# Fitting a nanobody to a ParE toxin

A surface that mixes oily side chains, charged groups and exposed backbone poses an awkward problem: a binder must cover the hydrophobic parts without stranding the polar ones away from water. The site here, formed by helices and a strand, belonged to the ParE toxin of a type II toxin-antitoxin system (parDE) from Bacillota. Every structure and binding outcome below was computed rather than measured.

Target sequence: MRIEISRQAEKDLAKIEMPIRKRIIKELLDLENSLAGKDIKKLKGEIDRWRLRVGDYHIIMTIDQDKVIILVLHIGHRREIYR

Starting nanobody: QVQLQESGGGLVMTGGSLRLSCAVSGRGISFYIIAWFRQAPGKEREFVSGMSWSSGTKYSADSVKDRFTISRDKTKNTVYLQMNSLKPEDTAVYYCAALPLVYLGYYNPDGGYTYWGQGTQVTVSS

Numbering runs sequentially along each chain, not by an antibody scheme. In the starting model, the nanobody's CDR1 loop covered a hydrophobic patch around target Ile3 and Leu29, CDR2 met Ile5, Arg7 and Glu10, and CDR3 reached Ala14, Met18 and Arg21. At each step, a script made swaps in the working design, the best nanobody so far.

## Step 1: Leu104Ile

Leu104Ile, in CDR3, was predicted to be neutral and was not kept. Like leucine, isoleucine rested against target Ala14 and hydrogen-bonded to Arg21 through its backbone. It also reached Glu10, but the extra contact brought no clear advantage.

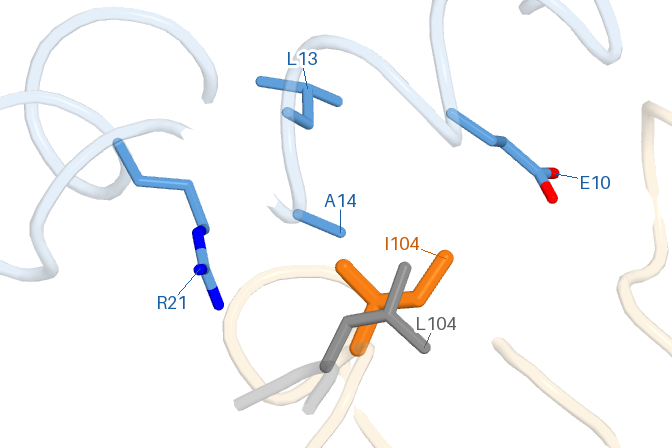
Leu104Ile, with the old side chain in gray, the new one in orange, and target Glu10, Leu13, Ala14 and Arg21 in blue. Dashes in these pictures mark polar contacts in a single prediction; some don't hold up in repeat predictions, and the text doesn't count them.

## Step 2: Val102Leu

Val102Leu left predicted affinity about the same, so valine stayed. The longer CDR3 side chain extended its contact from target Lys22 to Met18, Arg21 and Ile25, while the backbone bond to Arg21 survived. Either aliphatic residue seemed to suit this spot.

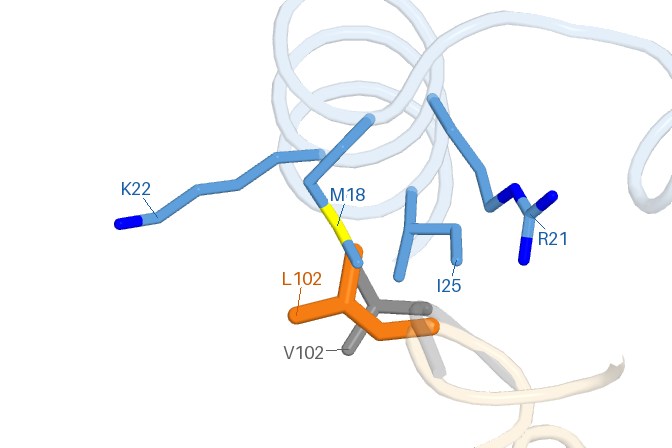
Val102Leu beside target Met18, Arg21, Lys22 and Ile25.

## Step 3: Ser30Ile

The calculation disfavored Ser30Ile, and it was dropped. This CDR1 serine had hydrogen-bonded to the backbone of target Ile3. Isoleucine, lacking a hydroxyl, merely leaned against that residue, and binder Phe31 lost its own contact there. The exposed strand probably needed a polar partner.

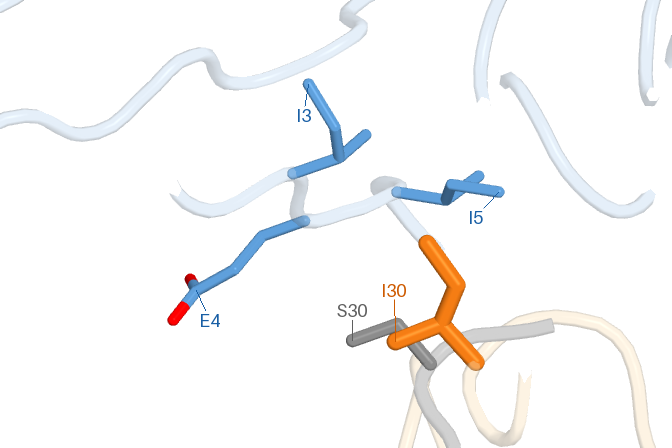
Ser30Ile next to target Ile3, Glu4 and Ile5.

## Step 4: Gly105Asn

Gly105Asn was predicted to be beneficial and joined the working design. Neither residue touched the target steadily. Elsewhere in CDR3, Val102 gained contact with target Ile25 while binder Tyr106 lost target Met18. Asparagine may have restricted a flexible loop, but the contacts did not clearly explain the gain.

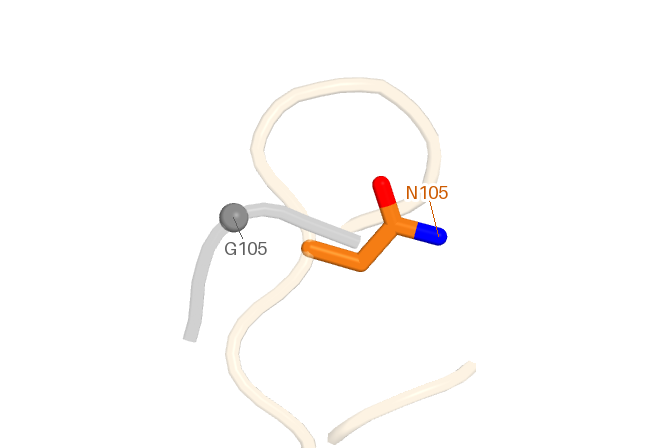
Gly105Asn, with no target residue close enough to be drawn.

## Step 5: Tyr103Trp

Predicted affinity decreased with Tyr103Trp, so tyrosine remained. In the working design it only grazed target Arg21, whereas tryptophan lay against Met18. CDR2 gained contacts, but binder Leu101 lost a backbone hydrogen bond to target Arg21. Accommodating the larger ring may have cost more than it returned.

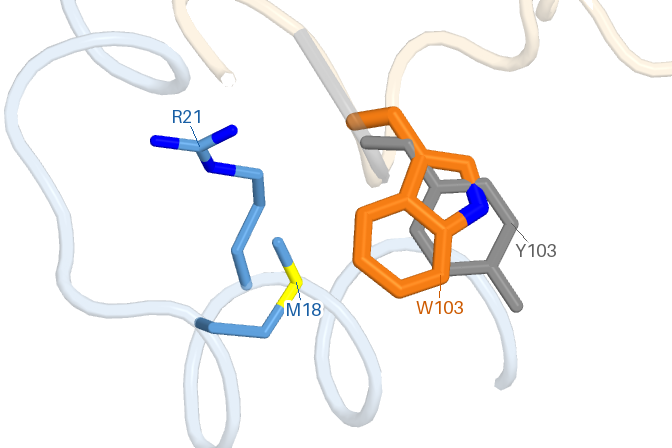
Tyr103Trp near target Met18 and Arg21.

## Step 6: Phe31Met

Phe31Met was strongly disfavored by the calculation and discarded. The CDR1 phenylalanine had nestled among target Ile3, Ile5, Ile25, Leu28 and Leu29. Methionine missed Ile25, and binder Leu101 and Leu104 lost backbone bonds to target Arg21. A slender, flexible chain probably filled this hydrophobic patch less well than a rigid ring.

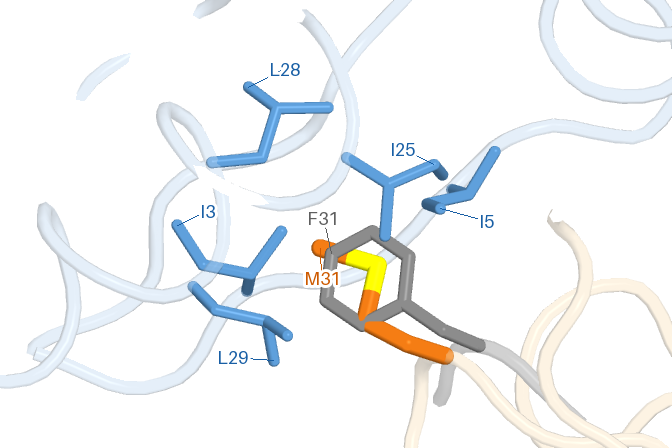
Phe31Met among target Ile3, Ile5, Ile25, Leu28 and Leu29.

## Step 7: Tyr59Glu

Tyr59Glu was predicted to be harmless, but offered no gain and was not adopted. The CDR2 tyrosine only brushed target Glu10, and glutamate made no lasting contact, so there was apparently little to lose.

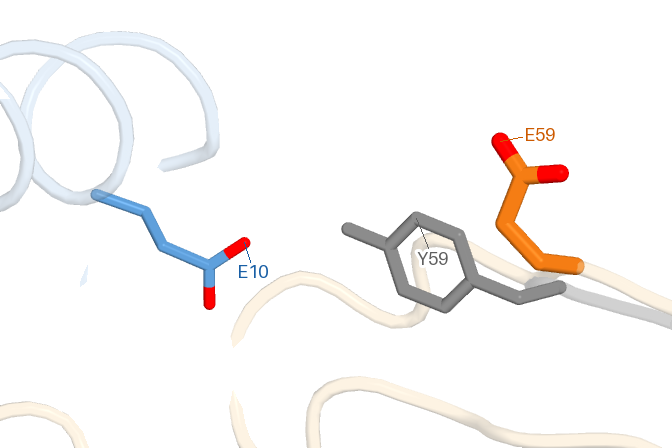
Tyr59Glu shown with target Glu10.

## Step 8: Leu104Ile

Leu104Ile, now alongside Asn105, was predicted to be helpful and was carried forward. Isoleucine kept contact with target Ala14 and added Glu10, though the backbone bond to Arg21 disappeared. New hydrogen bonds linked binder Asn105 to the backbone of target Ala14, and binder Thr57 to target Glu10. Only Asn105 distinguished this design from the neutral one in step 1, suggesting that the neighbors shaped the loop together.

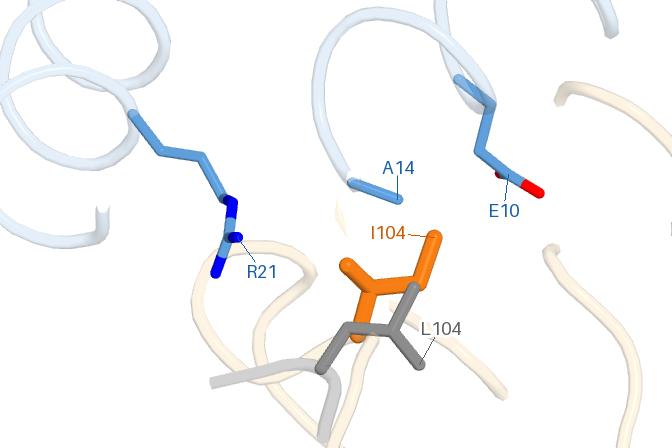
Leu104Ile against target Glu10, Ala14 and Arg21.

## Step 9: Ile104Val

Ile104Val was predicted to be deleterious, and isoleucine stayed. Valine recovered the backbone bond to target Arg21 but lost the side-chain contacts with Glu10 and Ala14. It branches like isoleucine but is a carbon shorter, so reach seemed to matter: both leucine and isoleucine had touched Ala14.

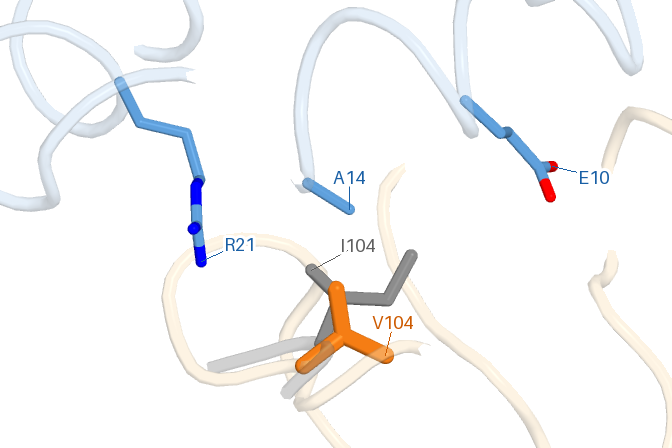
Ile104Val with target Glu10, Ala14 and Arg21.

## Step 10: Leu101Tyr

With Leu101Tyr, predicted affinity decreased sharply, and the swap was rejected. Leucine had rested against target Glu10 and Ile25. Tyrosine traded Ile25 for Ile5 and formed hydrogen bonds to Glu10 and, through its backbone, Arg21. However, binder Thr57 and Asn105 lost their bonds to the target, suggesting that the bulky ring disturbed the surrounding fit.

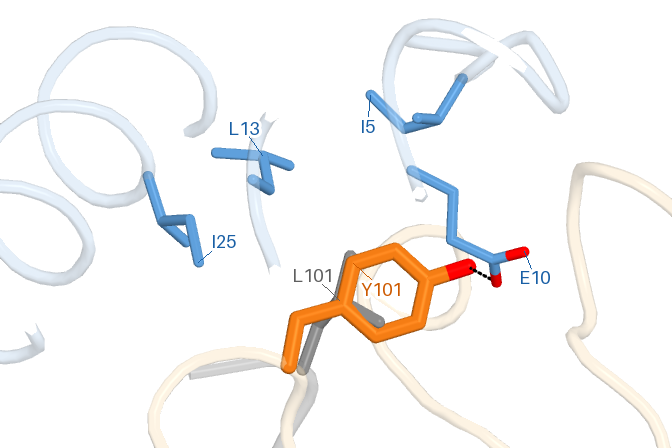
Leu101Tyr amid target Ile5, Glu10, Leu13 and Ile25.

## Step 11: Ser52Lys

Ser52Lys was predicted to be very harmful and was not kept. The CDR2 serine had hydrogen-bonded to target Glu10. Despite its complementary charge, lysine touched that glutamate without forming a salt bridge, and binder Thr57 and Leu101 lost their hold on it. The long chain probably crowded a space suited to a small hydroxyl.

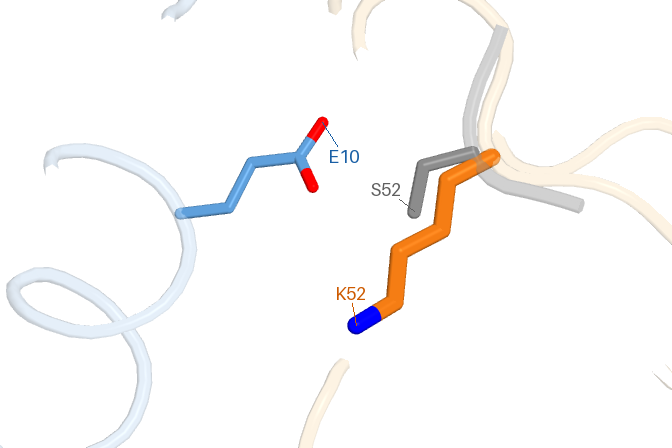
Ser52Lys beside target Glu10.

## Step 12: Phe31Met

Phe31Met, made in the updated working design, again greatly decreased predicted affinity and was dropped. This time methionine reached all the same target residues as phenylalanine, so missing Ile25 could not be the whole story in step 6. The ring's shape and rigidity were a likelier explanation for both results.

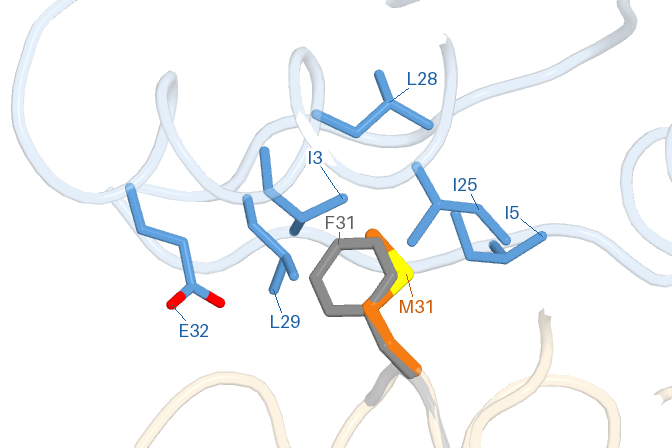
Phe31Met with target Ile3, Ile5, Ile25, Leu28, Leu29 and Glu32.

## Step 13: Gly28Ser/Lys58Glu

The calculation favored Gly28Ser/Lys58Glu, and both swaps entered the working design. In CDR1, glycine had only skimmed target Leu29 and Glu32, whereas serine hydrogen-bonded to Glu32. Position 58 in CDR2 had no steady contact before or after, although nearby Gly56 gained a backbone bond to target Arg7. This step alone could not divide the credit.

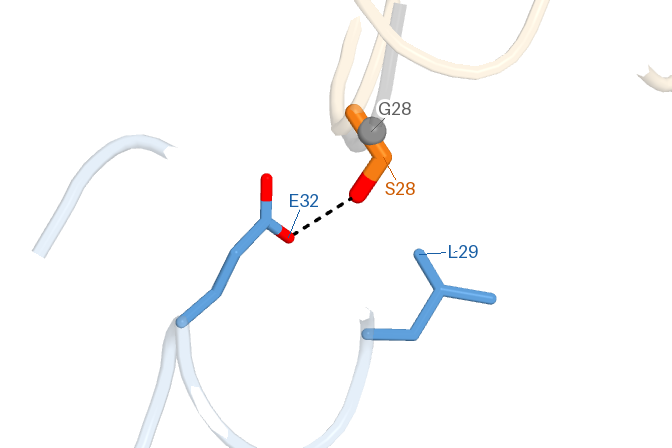
Gly28Ser near target Leu29 and Glu32.

## Step 14: Ser28Ala/Ser55Arg

Ser28Ala/Ser55Arg was predicted to be strongly deleterious, so both serines stayed. Alanine gave up the hydrogen bond to target Glu32. Arginine reached target Lys11 but lost serine's side-chain bond to Glu10 and backbone bonds to Ile5 and Arg7. Binder Ser30 and Ser54 also lost bonds to the strand. Positive charge beside target Arg7 and Lys11 may have been unwelcome, but either swap could have done the damage.

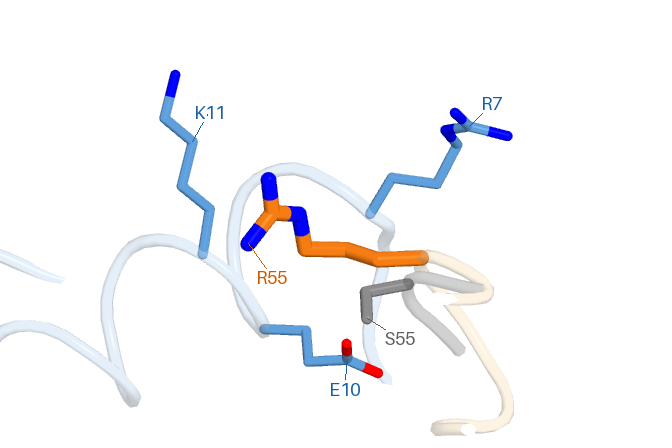
Ser55Arg near target Arg7, Glu10 and Lys11, with the old binder laid onto the new pose.

## Step 15: Arg27Gly/Phe31Thr

Predicted affinity decreased steeply with Arg27Gly/Phe31Thr, and neither swap was kept. Position 27 had no steady target contact in either model. Threonine retained only target Ile25 and Leu29 from the patch that phenylalanine had covered, and binder Ile104 lost contact with target Glu10 and Ala14. Losing the ring was a plausible cause, though the glycine might also have contributed.

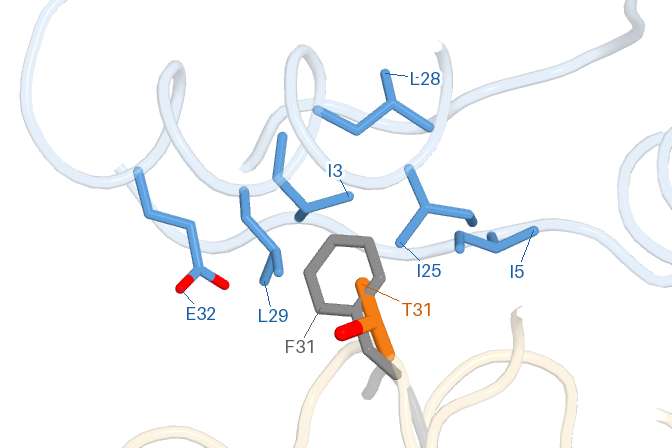
Phe31Thr facing target Ile3, Ile5, Ile25, Leu28, Leu29 and Glu32.

## Step 16: Ser28Gly

Ser28Gly was strongly disfavored by the calculation, and serine remained. Glycine lost the hydrogen bond to target Glu32, leaving only glancing contact there and at Leu29. Because binder Glu58 stayed in place, this reversal isolated the serine's value in this background, probably from its hydroxyl and perhaps also from a less flexible backbone.

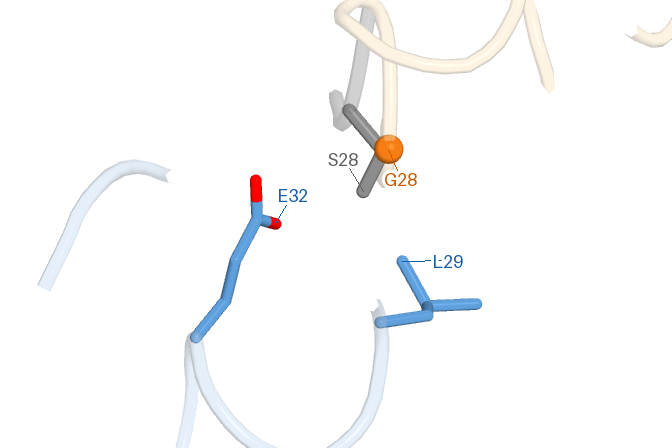
Ser28Gly beside target Leu29 and Glu32.

## The final design

The best design came from step 13 and carried Gly28Ser/Lys58Glu/Leu104Ile/Gly105Asn. The calculation favored it far above the starting nanobody, and its interface was predicted with confidence.

Final sequence: QVQLQESGGGLVMTGGSLRLSCAVSGRSISFYIIAWFRQAPGKEREFVSGMSWSSGTEYSADSVKDRFTISRDKTKNTVYLQMNSLKPEDTAVYYCAALPLVYINYYNPDGGYTYWGQGTQVTVSS

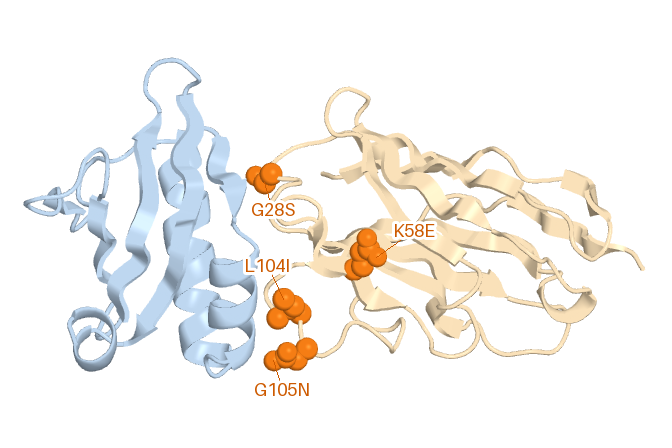
The final complex, with the target in pale blue, the binder in pale orange and the side chains that differ from the start as orange spheres.

## What this target wants from a binder

The predictions favored phenylalanine at binder position 31, covering target Ile3, Ile5, Ile25, Leu28 and Leu29. For the polar surface, they favored small hydroxyl side chains: binder Ser28 for target Glu32, Ser30 for the backbone of Ile3, and Ser52 for Glu10. In the final model, binder Ser55, Thr57 and Tyr59 also bonded to that glutamate, while binder Ser54 and Lys74 held target Glu4.

In CDR3, the calculation preferred moderately sized aliphatic residues: leucine at 101, valine or leucine at 102, and isoleucine at 104 when paired with Asn105. Binder Glu58 was never tested alone, so its contribution remained unknown.

The predictions argued against replacing the ring at 31, shortening 104, enlarging 101 or 103, or trading interface serines for bulky or positively charged residues. Added contacts and opposite charges were not enough when they came at the expense of the existing fit.